Scientist: An asparagine in a loop of the target, a sulfurtransferase from Fredinandcohnia sp. SECRCQ15, has several side chains of our starting nanobody gathered around it.

The target sequence is: MSNTVVLDIREYNIDVNHNESDLRIPFSYLKRFNQEIPNEKLHVIANDHLELNLGIRFLLSKGYHIASYQISNCPCRGKK

The starting nanobody is: QVQLQESGGGLVQSGGSLRLSCAASRNISDFYGMGWYRQAPGNQRELVASIYNDGRTEYVDSVKGRFTISRDIAENTVYLQMNSLNPEDTAVYYCKGALQRGPVFRNYWGKGTQVTVSS

In silico complex, binder last:
């Protein structure tokens, strides 16, 4: 698709069937599992600004390139 | 790595049928789940149908009764039978497979196959 990897770090609100990311690593596991993240530009999805800010700071400390980000509570899936 | 390859797309008239196939480069029983997504120009990619490792299926309301997701584990292939097609079904259809390793989910996407429904 593109050379930007969508990384979902949301600790909660996980609907596997509606997860549009390339890779999901809950924020609390990011320190342990960041080696799973490919060396590509990242688009980061987080639940709120605190989670996003902490996640981005960690990822930058590991040398990742953050191209973009968003805050999402599963807003992109169907209405009832 | 994992590779997914879609086929079966094309041009069809309204009311017609198509069957999409998604061939996987590994045993599909290894996936937590697989599914079909679609994206029309200017829209976000949306779920169409999912099939879990245990065989359970889910569908978005707009395709219920018209589309059927299935799989053939021996052939490492997932199918989407699409009946009673209408122009609103026009989109690029993507196959997705989700692998779980502990708390990490990795989603693999096919390159997509175009489905065009003419009126």
């Amino acid at each position: 698709m593109s050379n930007t990897v969508v990384l979902d770090i949301r600790e909660y609100n996980i609907d596997v069937n509606h997860n549009e990311s390339d890779l999901r690593i809950p924020f609390s596991y990011l320190k342990r599992f960041n080696q799973e993240i490919p060396n590509e530009k990242l688009h980061v999805i987080a639940n709120d600004h605190l989670e996003l800010n902490l996640g981005i700071r960690f990822l930058l400390s590991k040398g990742y390139h953050i191209a973009s980000y968003q805050i999402s509570n599963c807003p992109c899936r169907g209405k009832k | 790595q994992v590779q997914l390859q879609e086929s079966g797309g094309g041009l069809v008239q309204s009311g017609g049928s198509l069957r999409l196939s998604c061939a996987a480069s590994r045993n599909i029983s290894d996936f937590y789940g697989m599914g079909w997504y679609r994206q029309a120009p200017g829209n976000q990619r949306e779920l169409v149908a999912s099939i879990y490792n245990d065989g359970r299926t889910e569908y978005v309301d707009s395709v219920k009764g018209r589309f059927t997701i299935s799989r053939d584990i021996a052939e490492n292939t997932v199918y989407l039978q699409m009946n009673s097609l209408n122009p609103e079904d026009t989109a690029v259809y993507y196959c997705k497979g989700a692998l779980q390793r502990g708390p990490v989910f990795r989603n693999y996407w096919g390159k997509g196959t175009q489905v065009t429904v003419s009126s």

Colleague: That is target Asn17, numbering sequentially along each chain rather than by an antibody scheme. Structures and outcomes here all come from computation, not measurement. The binder's framework and CDR2 meet that loop, while its CDR3 pairs backbones with target Asp22 and Arg24, covers Ile25, Tyr29 and Phe33, and forms salt bridges with Glu36. Each mutant is compared with the incumbent, the best design so far.

Scientist: True or false: substituting A98Q and Q100R in the binder strengthens binding.

Colleague: False; predicted binding is essentially unchanged. Gln98 donates a hydrogen bond to the target's Val16 backbone, which alanine's side chain cannot, but binder Lys96 loses its own bond there, perhaps an even trade. Position 100 makes no lasting contact either way. Neither substitution is kept.

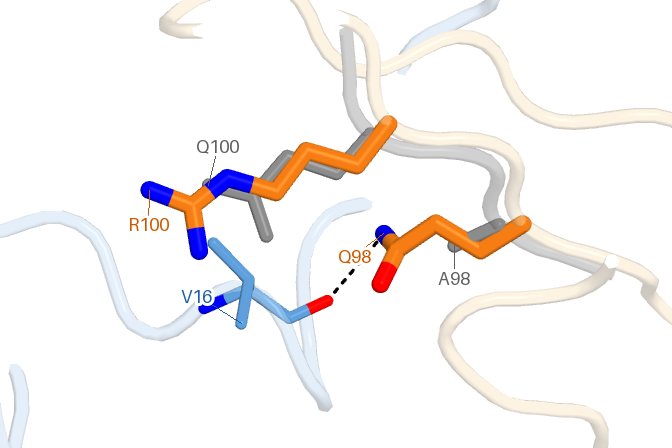
A98Q and Q100R near Val16, with old side chains gray, new ones orange and target residues blue. Dashes in these pictures mark polar contacts in a single prediction; the text counts only contacts that most of the models share.

Scientist: True or false: with G33L and A98Q, the binder no longer binds as well as the incumbent.

Colleague: False; it is predicted to bind better, and both are kept. In CDR1, Leu33 supplies a hydrophobic side chain against target Val16 where glycine had none. Gln98 also rests on Val16 and bonds to its backbone. Since A98Q brought no gain with Q100R, leucine may matter, but neither substitution is tested alone.

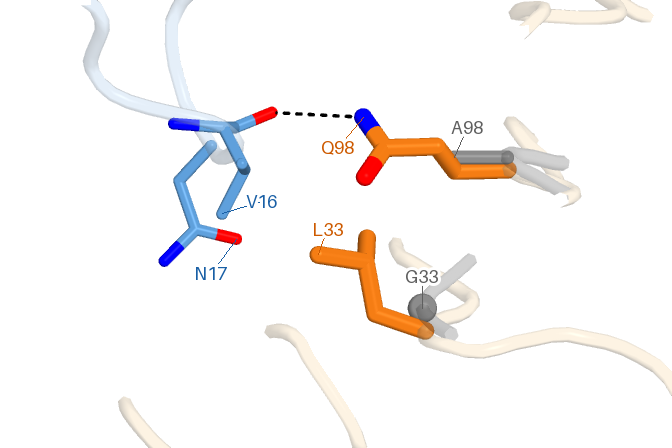
G33L and A98Q beside target Val16 and Asn17.

Scientist: Are P103H and F105R bad news for binding?

Colleague: Neither good nor bad, as predicted, so the incumbent stays. Within CDR3, His103 gives up proline's contact with target Phe33 but hydrogen-bonds to Tyr29. Arg105 trades phenylalanine's packing on target Ile14, Asn19 and Arg24 for contact with Val16 and a bond to Asn17. The pose shifts, and gains may offset losses.

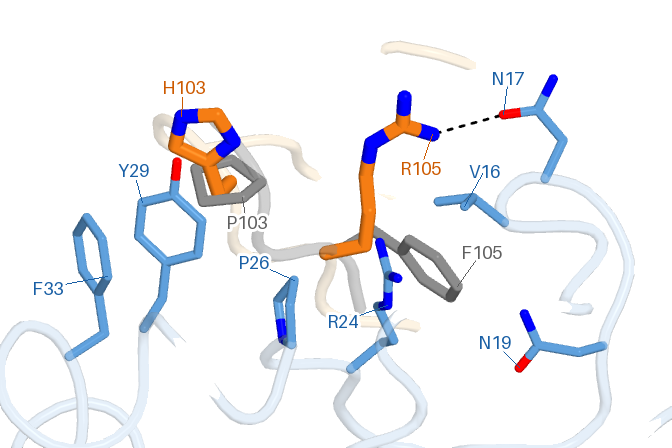
P103H and F105R with target Val16, Asn17, Arg24, Tyr29 and Phe33.

Scientist: Tighter or looser binding after S50L and V104P?

Colleague: Looser, in the prediction. In CDR2, leucine cannot make Ser50's hydrogen bond to target Asn17. Pro104 still covers target Ile25 and Phe33 and reaches Glu36, but the binder moves. Proline may strain the neighboring backbone pairing, though either substitution could be responsible.

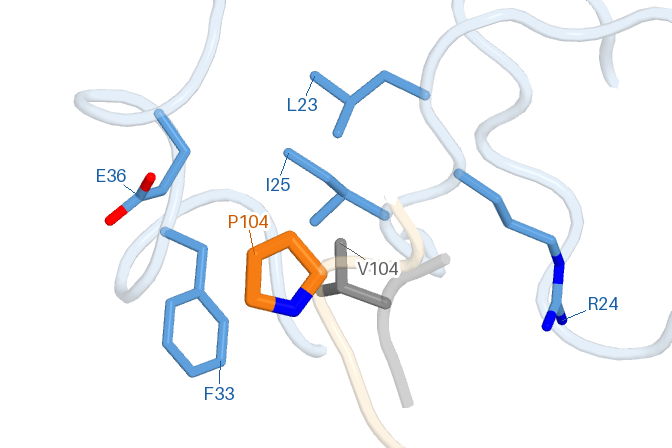
V104P beside target Ile25, Phe33 and Glu36.

Scientist: True or false: R101K with N107Y strengthens binding.

Colleague: False; predicted binding gets much weaker. Lys101 keeps the positive charge but only grazes target Glu36, where the longer arginine formed a salt bridge. Tyr107 lies against target Asn19, Ser21 and Asp22, yet loses asparagine's bonds to the Asn19 and Ser21 backbone. Both losses plausibly contribute.

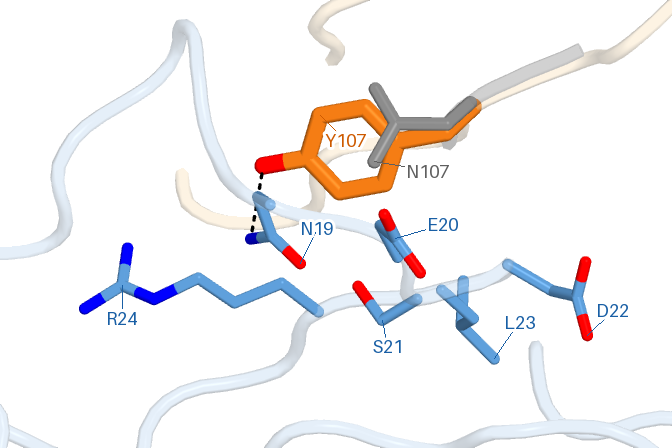
N107Y against target Asn19, Ser21 and Asp22.

Scientist: True or false: with S50N and N107D, the binder falls behind the incumbent.

Colleague: True, it is expected to bind less well. Asn50 still bonds to target Asn17, now through that residue's backbone. Asp107 has asparagine's shape but no side-chain hydrogen to donate, and the bonds to target Asn19 and Ser21 vanish. Its negative charge beside target Asp22 may also hurt.

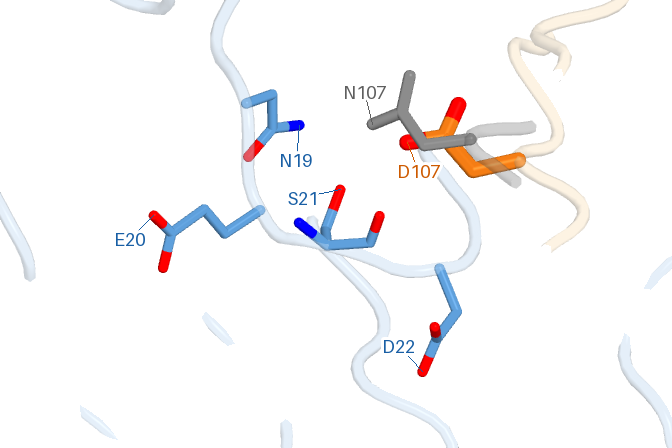
N107D near target Asn19, Ser21 and Asp22.

Scientist: Is K96M bad news?

Colleague: Yes, predicted binding suffers. Lys96, at the base of CDR3, donates a hydrogen bond to the target's Val16 backbone. Methionine is similarly long but has no donor, and makes no stable contact. This lone substitution suggests that the charged tip matters more than the length.

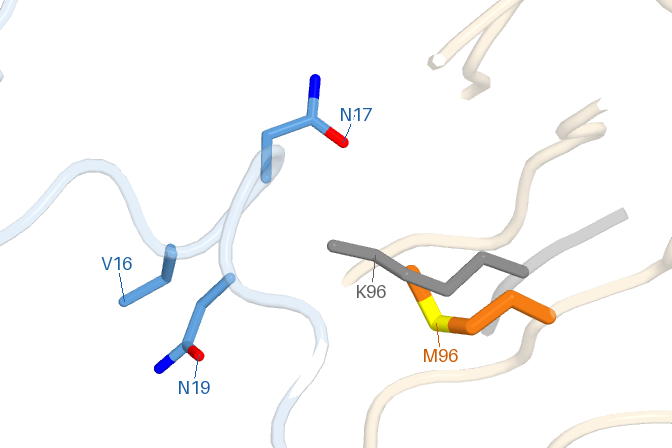
K96M near target Val16, Asn17 and Asn19.

Scientist: Tighter or looser after F105V?

Colleague: Tighter, by prediction, and this mutant becomes the incumbent. Valine gives up the ring's packing on target Ile14, Asn19 and Arg24, settles against Val16 and keeps the backbone pairing with Arg24. Elsewhere, binder Leu33 moves onto target Asn17, binder Tyr37 meets Glu20, and binder Glu58 bonds to His18. A compact, strand-favoring residue may let the loop seat better.

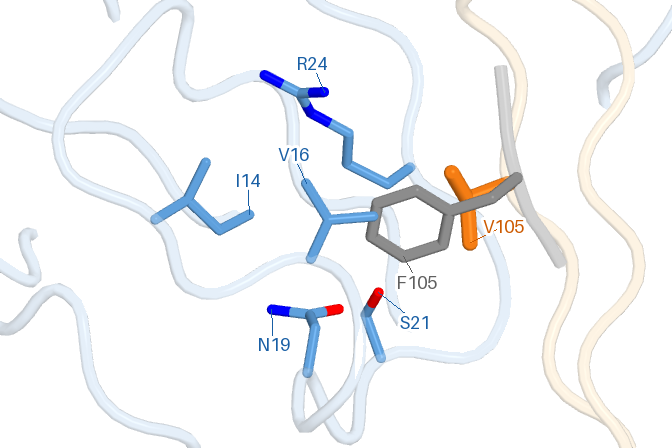
F105V among target Ile14, Val16, Asn19 and Arg24.

Scientist: True or false: Y52R with V104K strengthens binding.

Colleague: False; modelled binding is far weaker. Tyr52 only brushed target Asn17 and His18, and Arg52 finds no steady partner. Lys104 gains a salt bridge to target Glu36 but leaves Ile25. The pose shifts, and binder Arg45 loses its salt bridge to target Glu20. The new charge pair apparently cannot repay those losses.

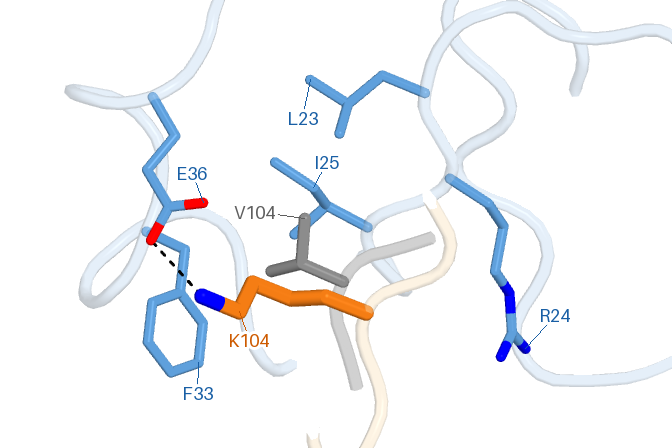
V104K with target Ile25, Phe33 and Glu36.

Scientist: True or false: after Q100N and V104T, the binder no longer matches the incumbent.

Colleague: True, its predicted binding is weaker. In the incumbent, Gln100 hydrogen-bonds to target Asn17, and the shorter asparagine makes no such contact. Thr104 retains valine's shape and contacts but brings a hydroxyl to hydrophobic target Ile25 and Phe33. Either change could be the cost.

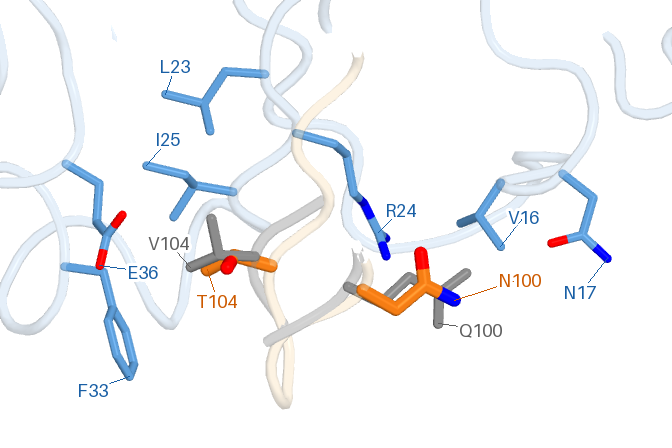
Q100N and V104T with target Asn17, Ile25 and Phe33.

Scientist: Are Y52D and P103S bad news?

Colleague: Yes, very bad in the prediction. Asp52 loses tyrosine's light touch on the target loop. Ser103 makes a backbone bond to target Arg24 and stays against Pro26 and Tyr29, but loses Phe33. The His103 mutant lost Phe33 without an overall penalty, so that alone is an incomplete explanation. A more flexible CDR3 or the new acid may contribute.

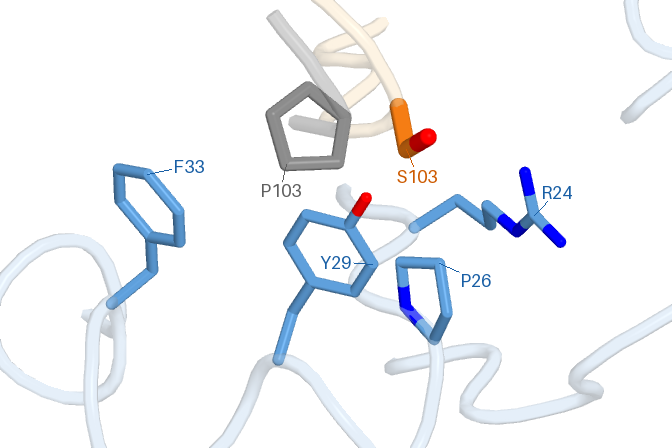
P103S beside target Arg24, Pro26, Tyr29 and Phe33.

Scientist: Tighter or looser after L33Q?

Colleague: Neither, really, as computed. Leucine's packing on target Asn17 gives way to a hydrogen bond with its backbone, while binder Gln98 and Gln100 lose their bonds to that residue. Position 33 seems to accept polar or hydrophobic side chains. Leucine stays.

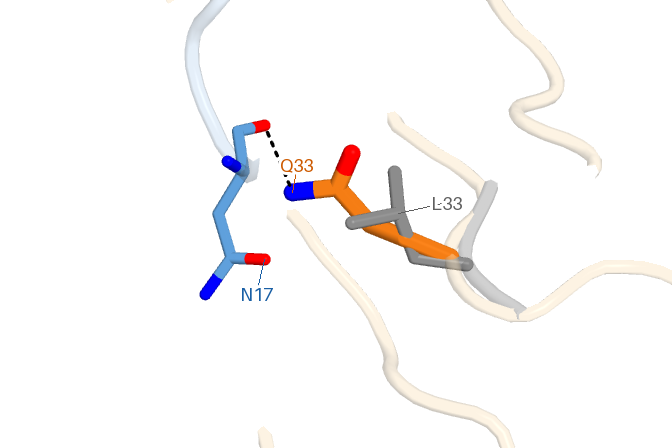
L33Q beside target Asn17.

Scientist: True or false: V104Y with N107S strengthens binding.

Colleague: False; the predicted outcome is far worse. The complex cannot be placed reliably, so there are no new contacts to interpret. Tyrosine may be too bulky for valine's spot on target Ile25 and Phe33, and serine too short for asparagine's bonds to Asn19 and Ser21, but that is conjecture.

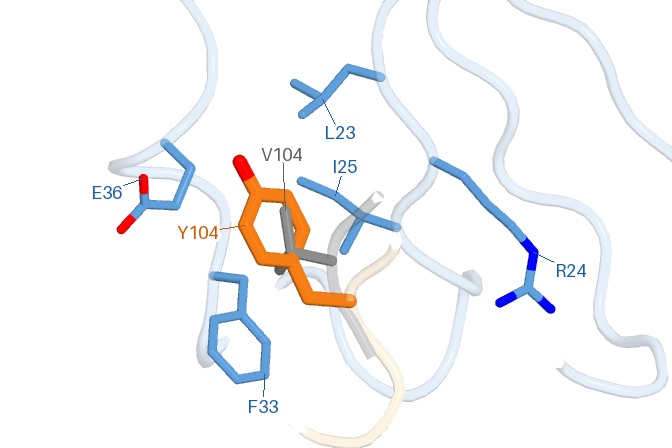
V104Y near target Ile25 and Phe33, in an uncertain pose.

Scientist: True or false: with Y52L and N107R, the binder loses ground.

Colleague: True, it is predicted to bind less well. Leu52, like tyrosine, only skims target Asn17. Arg107 keeps the bonds to the target's Asn19 and Ser21 backbone and adds others to Val16 and Ser21. However, binder Lys96 and Gln98 lose bonds to the same loop, and binder Arg45 loses Glu20. The large arginine may gain contacts at its neighbors' expense.

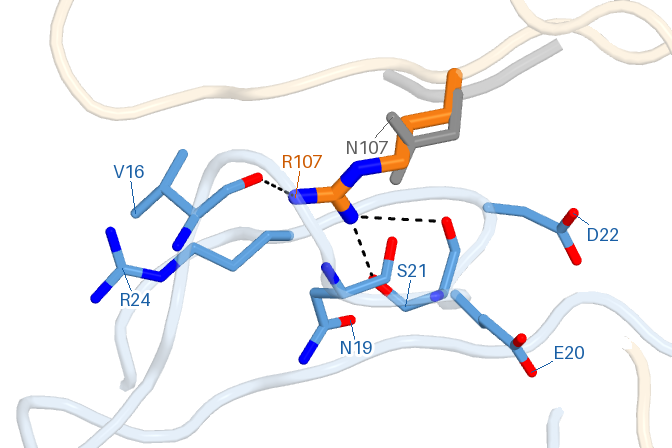
N107R with target Val16, Asn19, Ser21 and Asp22.

Scientist: Are P103K and N107M bad news?

Colleague: Yes, predicted binding drops sharply. Lys103 touches target Pro26 and Tyr29 but not Phe33. Met107 lies on target Ser21 and Asp22 and preserves the backbone pairing, but its side chain cannot donate hydrogen bonds to the loop. Packing seems a poor replacement for them, although the lysine may share the blame.

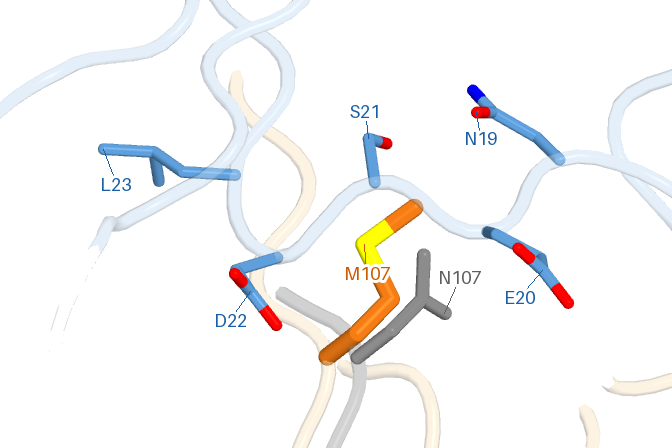
N107M against target Asn19, Ser21 and Asp22.

Scientist: Tighter or looser after N53D?

Colleague: Neither, in the model. This CDR2 position makes no lasting target contact as asparagine or aspartate, which probably explains why the added charge matters little. The incumbent stands.

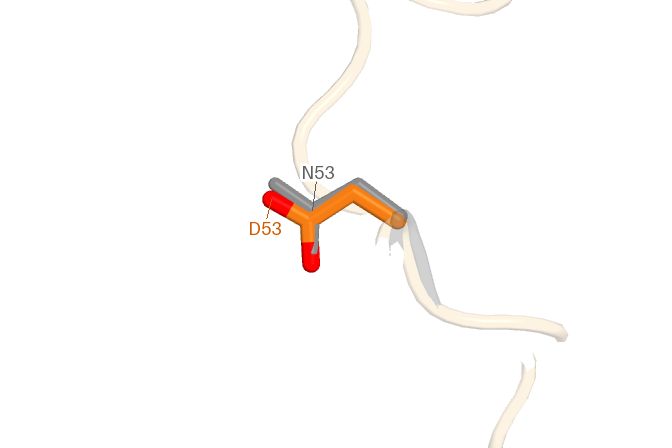
N53D, with no target residue close enough to be drawn.

Scientist: True or false: Q98R strengthens binding.

Colleague: False; predicted binding is much weaker. Arginine forms a salt bridge with target Asp15 but abandons glutamine's bonds to the Val16 and Asn17 backbone. Binder Tyr37 and Arg45 also lose target Glu20, and binder Glu58 loses His18. This substitution is responsible by itself, perhaps because its bulk unsettles the loop's fit.

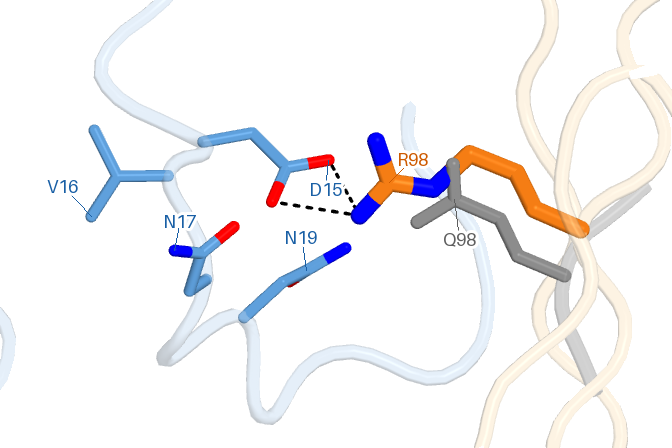
Q98R with target Asp15, Val16, Asn17 and Asn19.

Scientist: True or false: with S50T and Q100R, the binder no longer binds as well as the incumbent.

Colleague: False; it is predicted to bind better, and both are kept. Thr50 only brushes target His18, as serine did, and Arg100 bonds to Asn17, as glutamine did. Binder Val104 gains contact with target Glu36, while binder Glu58 and Gln98 lose bonds to His18 and Asn17. These contacts don't explain the gain, and neither substitution can take sole credit.

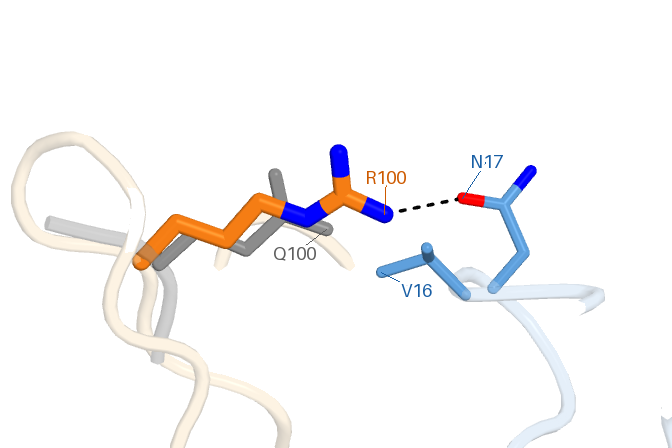
Q100R near target Val16 and Asn17.

Scientist: Which design comes out best overall?

Colleague: That last mutant, carrying G33L, S50T, A98Q, Q100R and F105V. Its modelled interface is confident, and it is predicted to bind far better than the starting nanobody.

Its sequence is: QVQLQESGGGLVQSGGSLRLSCAASRNISDFYLMGWYRQAPGNQRELVATIYNDGRTEYVDSVKGRFTISRDIAENTVYLQMNSLNPEDTAVYYCKGQLRRGPVVRNYWGKGTQVTVSS

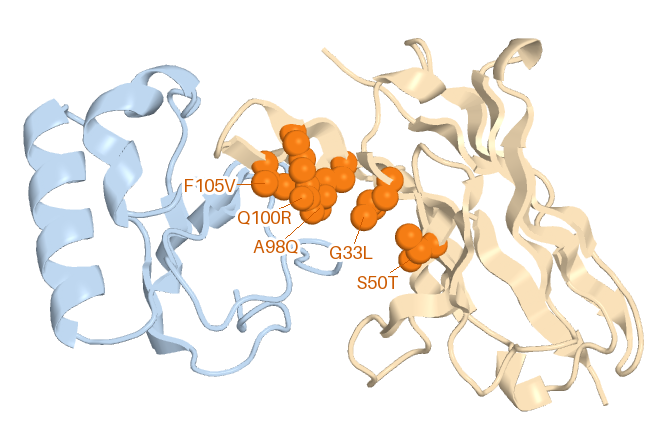
The final complex, with the target pale blue, the binder pale orange and side chains that differ from the start as orange spheres.

Scientist: So what does this target want from a binder?

Colleague: The predictions favor hydrogen-bond donors that fit the backbone of the target loop from Val16 to Ser21: binder Lys96, Gln98 and Asn107. They favor a compact valine at binder 105, against target Val16 and paired with Arg24, and Pro103 and Val104 over the target's Ile25, Pro26, Tyr29 and Phe33. The best design also keeps salt bridges from binder Arg101 and Arg106 to target Glu36, and from binder Arg45 to Glu20. Binder 33 takes leucine or glutamine, 53 tolerates an acid, and Thr50 with Arg100 is favored as a pair.

The predictions argue against removing the donor at binder 96, or exchanging the backbone bonds at 98 for a salt bridge. Every mutant replacing Tyr52, Val104 or Asn107 also fares worse, though always with a second substitution, so those warnings are less certain. Avoid adding bulk or charge for a new contact when it costs the existing hold on the target loop.